Residue by residue: a nanobody against a TetR family transcriptional regulator

The target is a TetR family transcriptional regulator, a member of a large class of bacterial proteins that bind DNA and control gene expression. The chain used here, which may be one domain of the protein, reads: MTAKRGRPRNMETQNAILAAAYELLLEHGFAAITVEKIAERAQVSKATIYKWWPNKGAVIMDGYMSAMTARLPVPDTGSVFEDVRIHASNMIQFLTSQDGKAITEIIGEGQSDPGLAVEYRTRYIQPRRREAWGIIEKGVTRGELKSDLDIGLCIDMIYGPVFYRMLVTGEPMDPEFVQRLLDSLFAGIKSK

The binder is a nanobody, a single antibody domain that meets its target mainly through three loops, CDR1, CDR2 and CDR3. Its starting sequence is: QVQLVESGGGLVQAGGSLRLSCAASGNIFIIQSMGWYRQTPGSQRELVATIGFAFGKFAGNTNYVDSVKGRFTISGDNAKNTVYLQMSSLKPEDTAVYYCNLRSYDIEEGFIYDYWGQGTQVTVSS

Structure prediction before any mutation:
Amino acid sequence: MTAKRGRPRNMETQNAILAAAYELLLEHGFAAITVEKIAERAQVSKATIYKWWPNKGAVIMDGYMSAMTARLPVPDTGSVFEDVRIHASNMIQFLTSQDGKAITEIIGEGQSDPGLAVEYRTRYIQPRRREAWGIIEKGVTRGELKSDLDIGLCIDMIYGPVFYRMLVTGEPMDPEFVQRLLDSLFAGIKSK
Amino acid sequence: QVQLVESGGGLVQAGGSLRLSCAASGNIFIIQSMGWYRQTPGSQRELVATIGFAFGKFAGNTNYVDSVKGRFTISGDNAKNTVYLQMSSLKPEDTAVYYCNLRSYDIEEGFIYDYWGQGTQVTVSS
């Protein structure tokens, strides 16, 4: 190891693999993808993919996360209420878009594939919860929210209804839904 | 390991313009975003602007704090791993130390990390 890391070839190869996985996800859906197809699209060997990702779930989820992060910046406006509104609204907009909706299939497949469930929980759910945790924690620190708040439950109350509509009811998640959801939650968690 | 080098700060008269640059180097596998924060003495760092990444490239999805919308523009140069903040119509209230931020996702640990530059001073005289 040598001279400084960051040689363009290795980073370009990893990004090409992630782009290939994501493109195939949008074109064919999760079930139809194999590591072989990803390797072919990215013009690498399967062995090259397995250096960084143990299975197709891992590489596809990292590809999805890479596509998503461009659309879901973590706000820090100084107001927990505004930050949560921005964060939730941006997530809903992405999840309902052509580019973001693939997560529904992945979660569905994960109900009968424990290995896939581990991958989307680790690579997607956990990082998203850490982002939201940070936002809420700042609100507690700044005195905007109750000091004894169960932050994990608060996160579930914000995003649980979103996934419920997306995965179960199919009901719309328009701005009025988001506004009413957050107004109800904020009334319960705002400090006095 | 990850290094962020800011440049382009300085003294400018109100109404003037500056362009900040931040070059990223080091072992960075998955970049979620880069951006700019600013801080005055005695205050917390506040967000100024962010730009998202997809597949190692700037993806064009930008976010700005309300006080700079329409005056500041964040952009990137993929070939140089460099983010820019074009600041126009500068006001004395924009005087601060500006910090470059890079947020990355660590594949092996599953954590999100923030990396910070050392900061560059922007001073807007009236």

Both chains are numbered sequentially from their first residue. The starting design carries a greasy CDR1, a CDR2 rich in glycine and phenylalanine, and a long CDR3 that mixes charged and aromatic residues. How it sits on the target is an open question, because the model does not place it with confidence, so no contact can be credited to it yet. Everything here, structures and outcomes alike, is computed rather than measured: a structure prediction model scores each interface, and that score, not a laboratory assay, decides which design ranks higher. In each round, substitutions are made in the template, the best design so far, and the result is compared with it.

The first round makes I31R/R103L, one substitution in CDR1 and one in CDR3. The double variant is inferior by the score, and the starting design remains the template. Position 31 trades a greasy side chain for a positive one, while position 103 does the reverse. Neither the old nor the new side chains have a confidently placed partner on the target, so the contacts do not explain the drop, and the two changes cannot be separated.

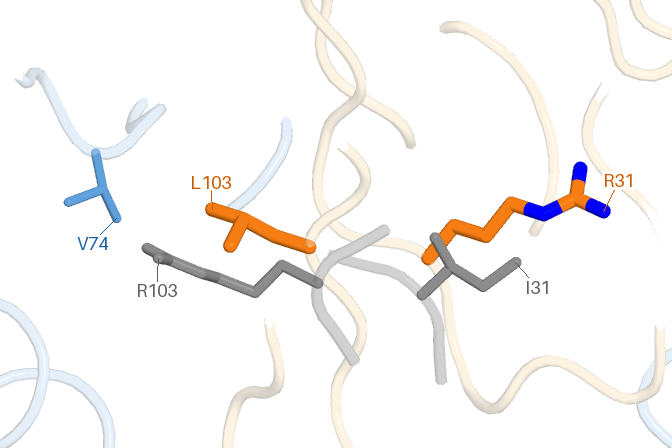
Close-up of I31R/R103L, with the old side chains in gray, the new ones in orange and the target's V74 in blue. The close-ups each come from a single predicted structure, whose polar contacts are dashed; the text counts only contacts that most of the models share.

The second round makes G110P, late in CDR3. By the score the variant is superior, and it becomes the template. G110 has no reliable contact to describe, whereas P110 is modelled against the target's T122 and R123. Proline is more rigid than glycine and has a side chain to offer, so a plausible reading is that it steadies this part of the loop while adding some contact surface.

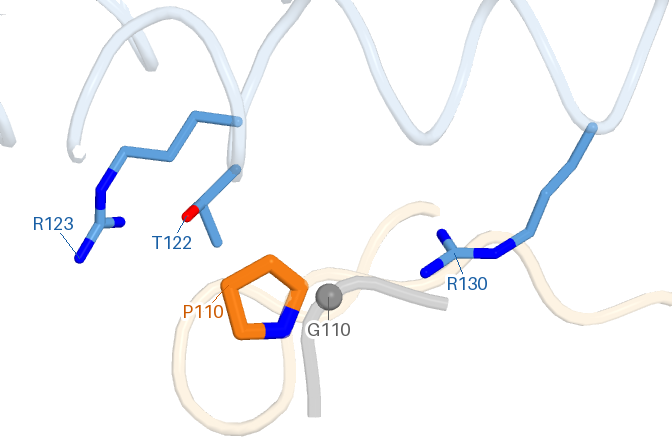
Close-up of G110P, showing the target's T122, R123 and R130.

The third round makes R103G, in the first half of CDR3. The variant is far inferior by the score, so the template keeps its arginine. In the template R103 only grazes the target's V74, and with G103 the confident placement is gone. So slight a contact does not account for so large a loss. Glycine removes the whole side chain and its charge, and it may also loosen the loop.

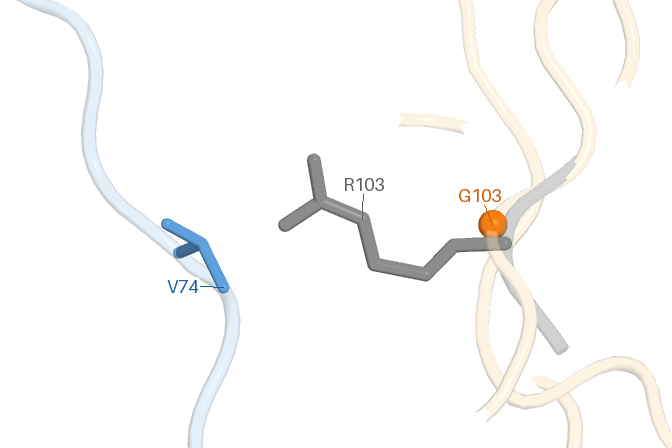
Close-up of R103G, the variant laid onto the earlier design's pose, with the target's V74 shown.

The fourth round makes P110R/F111M, neighbors in CDR3. Together they are far inferior by the score, and the template stands. Before the change, P110 lies against the target's T122 and R123, and F111 rests on R130. Afterwards neither position has a dependable contact. One possible reason is that an added arginine faces a target surface that is already positive, while methionine gives up the flat aromatic ring beside R130. The pair does not show which change matters more.

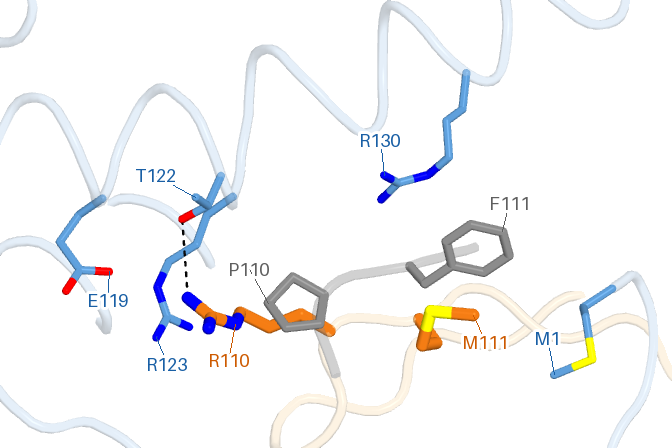
Close-up of P110R/F111M, showing the target's M1, E119, T122, R123 and R130.

The fifth round makes I107L, in the middle of CDR3. This too is far inferior by the score, and I107 is retained. In the template I107 nestles against the target's W52, W53 and D62, a largely aromatic spot that suits a greasy side chain. Leucine is just as greasy and the same size, yet the model no longer finds a confident placement. The two differ only in where the side chain branches, so shape may matter here, but the contacts do not settle it.

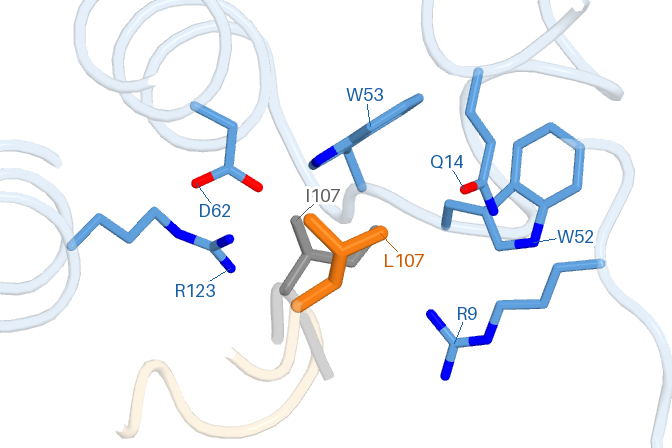
Close-up of I107L, showing the target's R9, Q14, W52, W53, D62 and R123.

The sixth round makes G26S/G56R, one at the start of CDR1 and one in CDR2. By the score the double variant is far inferior, and the template is unchanged. Both glycines make only marginal contact, G26 with the target's M11 and G56 with N15, and both contacts are lost from any confident pose. Arginine is much bulkier than glycine and may crowd a close approach, but the serine was changed at the same time, so the blame cannot be assigned.

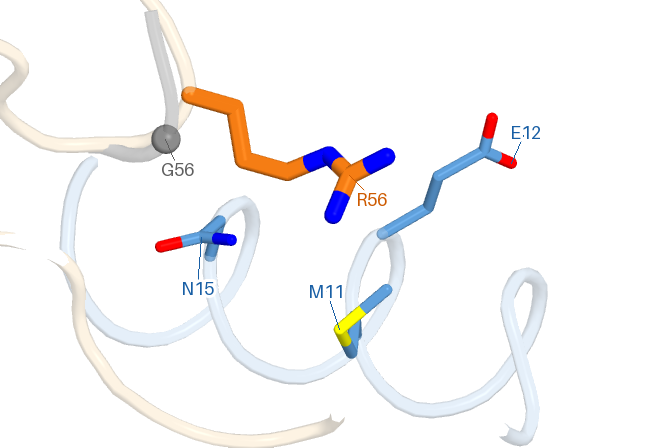
Close-up of G56R, the variant laid onto the earlier design's pose, with the target's M11, E12 and N15 shown.

The seventh round makes F29R/P110E, in CDR1 and CDR3. The result is far inferior by the score, and both original residues stay. F29 lies against the target's Q14 and L18, and P110 against T122 and R123; neither replacement keeps a confident contact. A charged arginine is a poor match for a greasy neighbor such as L18, which may contribute. A negative glutamate near R123 looks reasonable on charge alone, but this pair cannot test that idea.

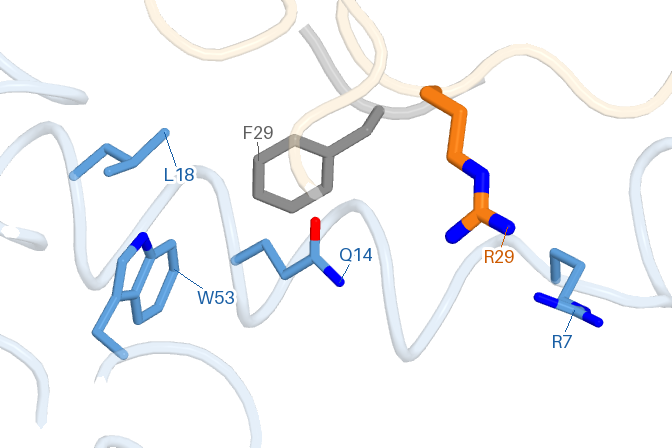
Close-up of F29R, showing the target's R7, Q14, L18 and W53.

The eighth round makes G26V/A54Y, in CDR1 and CDR2. The variant is inferior by the score, and the template carries on as before. G26 brushes the target's M11 and A54 brushes S66, both small residues making light contact. With valine and tyrosine in place, neither contact is confidently modelled. Added bulk is a possible cause, especially the large tyrosine ring, though the two effects remain tangled.

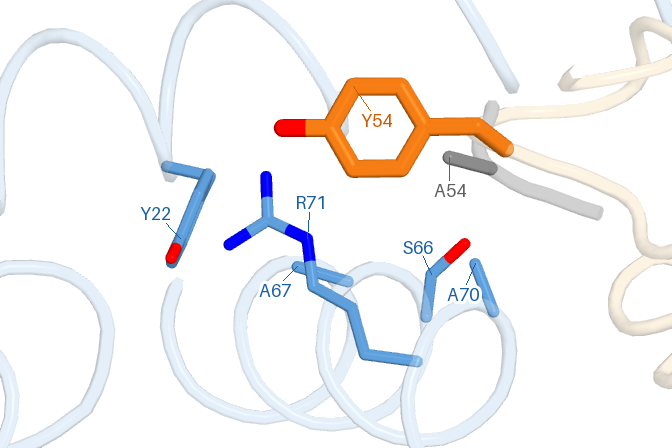
Close-up of A54Y, showing the target's Y22, S66, A67, A70 and R71.

The ninth round makes G52I, at the start of CDR2. It is far inferior by the score, so G52 remains. This glycine barely meets the target's A70, and with I52 the confident pose disappears. As a single change, it is easier to read: a branched side chain now occupies a place where there was none, and the likeliest cost is lost room or lost loop flexibility.

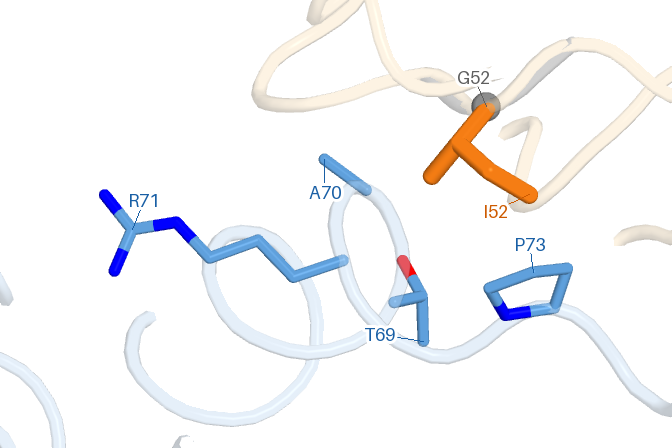
Close-up of G52I, the variant laid onto the earlier design's pose, with the target's T69, A70, R71 and P73 shown.

The tenth round makes Q32L, at the end of CDR1. The variant is superior by the score and becomes the new template. Q32 touches the target's T69, while L32 shows no lasting contact of its own. The gain is therefore not explained by the contacts at this position. Leucine is greasier than glutamine and may simply suit its surroundings better, but that is a guess.

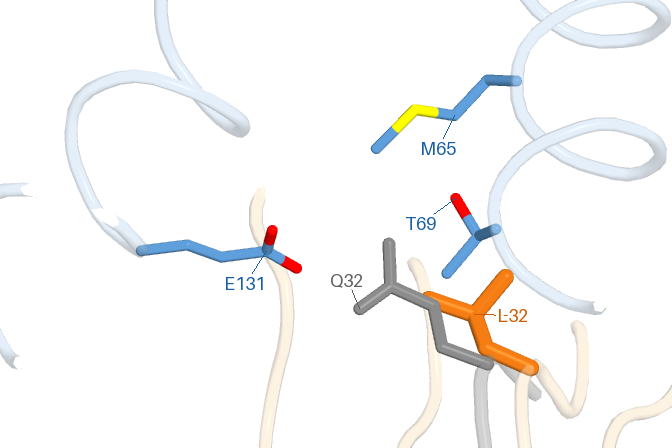
Close-up of Q32L, showing the target's M65, T69 and E131.

The eleventh round makes F53N/A54V, adjacent positions in CDR2. This pair is far superior by the score, and it is carried forward. F53 and A54 both skim the target's S66. In the new model the binder shifts: N53 lightly touches A70, and V54 sits firmly against A70. Elsewhere, I30 now meets Q14, L32 meets S66, and the backbone of N61 hydrogen-bonds with the backbone of A70. Valine is a modest, greasy match for alanine, and losing the large phenylalanine ring may allow the closer fit. The two substitutions share the credit, since neither is tested alone.

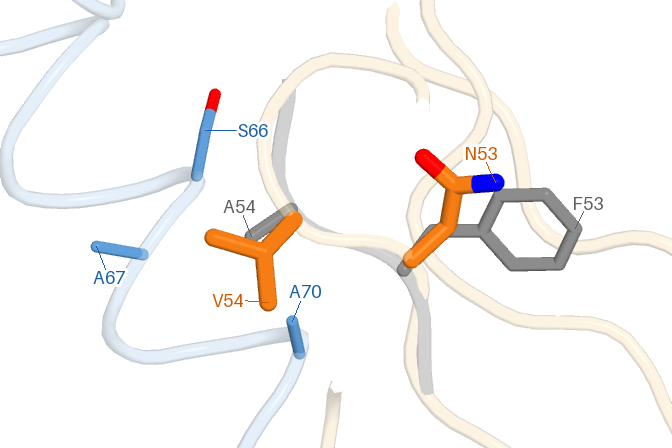
Close-up of F53N/A54V, showing the target's S66, A67 and A70.

The twelfth round makes F29W, in CDR1. By the score there is no real difference, and the template keeps F29. In the shifted pose F29 only grazes the target's M11, whereas W29 reaches Q14 and W52. Tryptophan's larger aromatic surface makes more contact, yet the predicted interface is no better for it. New contact does not always bring a higher rank.

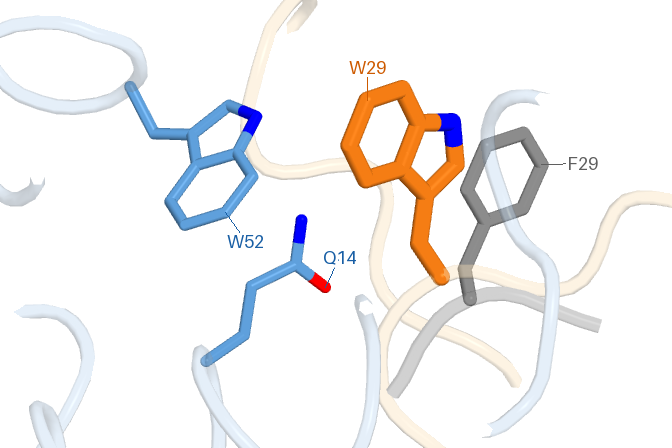
Close-up of F29W, showing the target's Q14 and W52.

The thirteenth round makes I30F, also in CDR1. The variant is far inferior by the score, and I30 stays. I30 lies against the target's Q14 and L18; F30 keeps both and adds N15. The losses are elsewhere: I28 leaves M11, and the backbone bond between N61 and A70 disappears. The larger ring probably fits locally only by disturbing the rest of the pose.

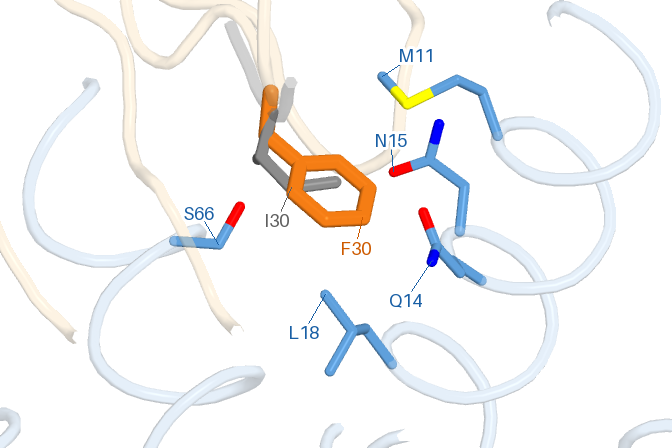
Close-up of I30F, showing the target's M11, Q14, N15, L18 and S66.

The fourteenth round makes R103L, in CDR3. It is far inferior by the score, so the template holds on to R103. In the current pose R103 forms a salt bridge with the target's E131, despite the like charge of nearby R128. L103 cannot pair with E131 and instead lies against L72 and P73. Contacts from I30 to Q14, from L32 to S66 and from N61 to A70 also vanish. Losing the charge pair is a likely part of the cost.

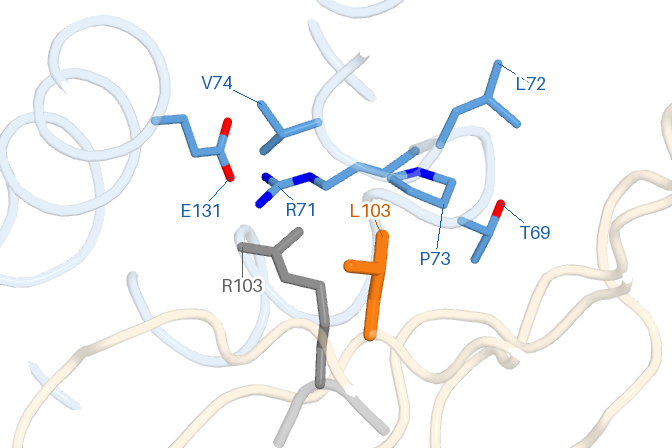
Close-up of R103L, showing the target's T69, R71, L72, P73, V74 and E131.

The fifteenth round makes P110R, this time alone. The score scarcely separates the two, and the template keeps P110. Proline touches the target's T122 and R123; R110 still touches R123 and hydrogen-bonds to T122, but it also brings like charges together at R123. N27 gains a contact with R5, while I28, F55 and N61 lose theirs with M11, S66 and A70. These gains and losses may roughly cancel.

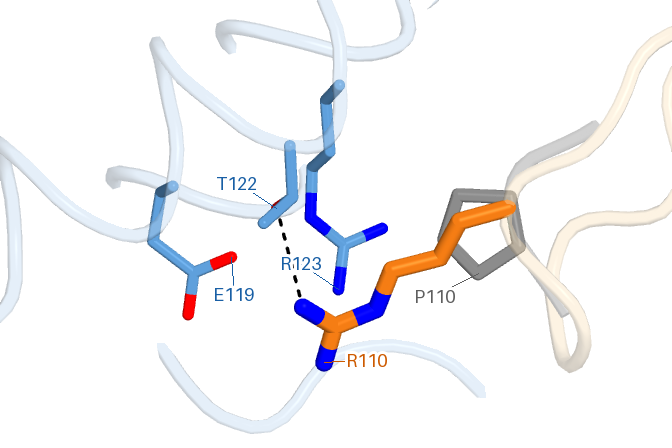
Close-up of P110R, showing the target's E119, T122 and R123.

The sixteenth round makes N53R, in CDR2. The variant is inferior by the score, and N53 is kept. Both asparagine and arginine only skim the target's A70, so the longer side chain finds no partner for its charge. The backbone of I107 gains a hydrogen bond to R123, but F55 no longer meets S66. Arginine's bulk and unpaired charge may explain the decline.

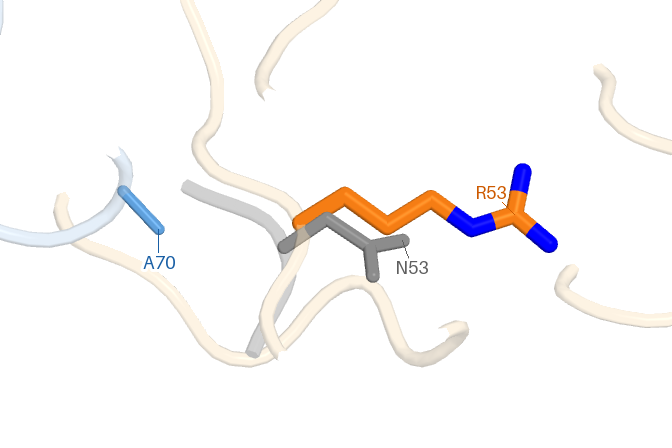
Close-up of N53R, showing the target's A70.

The seventeenth round makes I30Q, back in CDR1. It is inferior by the score, and the template is again unchanged. I30 offers a greasy face to Q14 and L18, while Q30 hydrogen-bonds to N15 instead. I28 also loses M11, F55 loses A67, and the N61 side chain loses its bond to the backbone of R71. One polar bond seems a poor exchange for the greasy contact with L18.

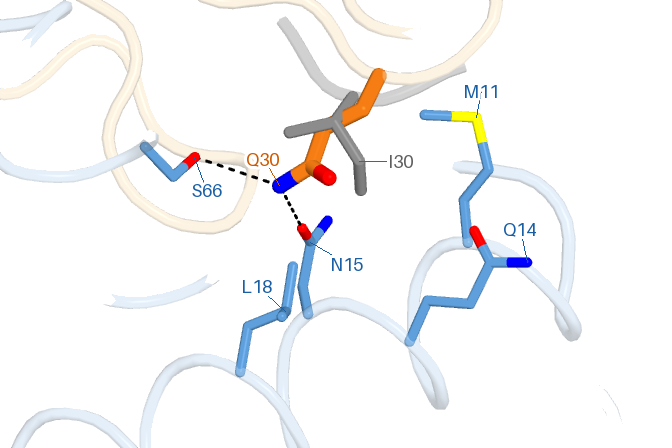
Close-up of I30Q, showing the target's M11, Q14, N15, L18 and S66.

The eighteenth round makes R103G, now in the shifted pose. The variant is far inferior by the score, so R103 remains. Glycine has no side chain with which to keep the salt bridge to the target's E131, and the model loses its confident placement altogether. The missing charge pair is a reasonable explanation, though a looser loop could add to it.

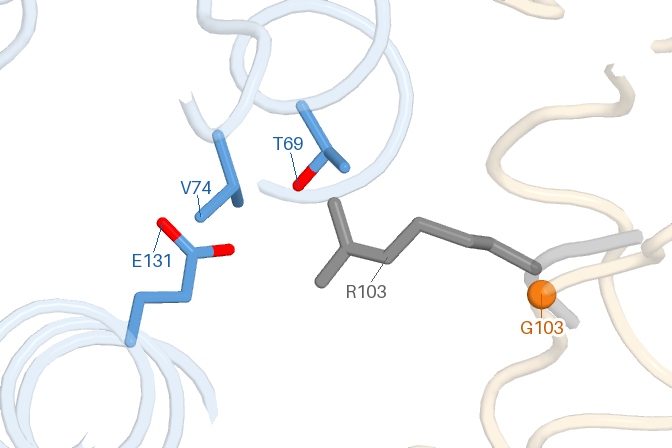
Close-up of R103G, showing the target's T69, V74 and E131.

The best design overall is therefore the starting nanobody with G110P, Q32L and F53N/A54V. It is far superior to the start by the score, and its interface is confidently predicted. Its sequence is: QVQLVESGGGLVQAGGSLRLSCAASGNIFIILSMGWYRQTPGSQRELVATIGNVFGKFAGNTNYVDSVKGRFTISGDNAKNTVYLQMSSLKPEDTAVYYCNLRSYDIEEPFIYDYWGQGTQVTVSS

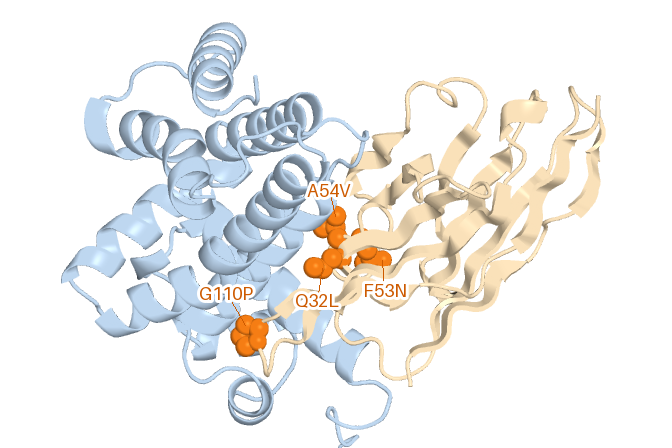
The whole final complex, with the target in pale blue, the binder in pale orange and the side chains that differ from the start as orange spheres.

What does this target want from a binder? The predictions favor a greasy CDR1 against the helical surface around M11, Q14, L18 and S66. Position 30 is best as isoleucine, since both the larger phenylalanine and the polar glutamine rank lower. Leucine is preferred to glutamine at position 32, for reasons the contacts leave unclear, and position 29 accepts phenylalanine or tryptophan equally.

In CDR2, the predictions favor small or modest side chains near S66 and A70. N53 and V54 succeed as a pair, arginine at 53 ranks lower, and G52 should stay free of bulk. Tyrosine at 54 is doubtful, having been tried only alongside G26V.

In CDR3, R103 is the clearest charge requirement, with E131 as its modelled partner; leucine and glycine both rank far lower there in the final pose. I107 suits the pocket formed by W52 and W53, and even leucine is a poor substitute. At 110, proline ranks above glycine, and arginine does about as well in the final pose. F111 beside R130 is worth keeping, although its only test came with a second change.

F55, Y105 and N61 also make substantial modelled contacts, Y105 through a hydrogen bond to D62, but none was varied, so their importance is inferred from the pose alone. The main things to avoid are bulk at the CDR2 glycine G52, loss of the charge at 103, and polar or oversized replacements at 30.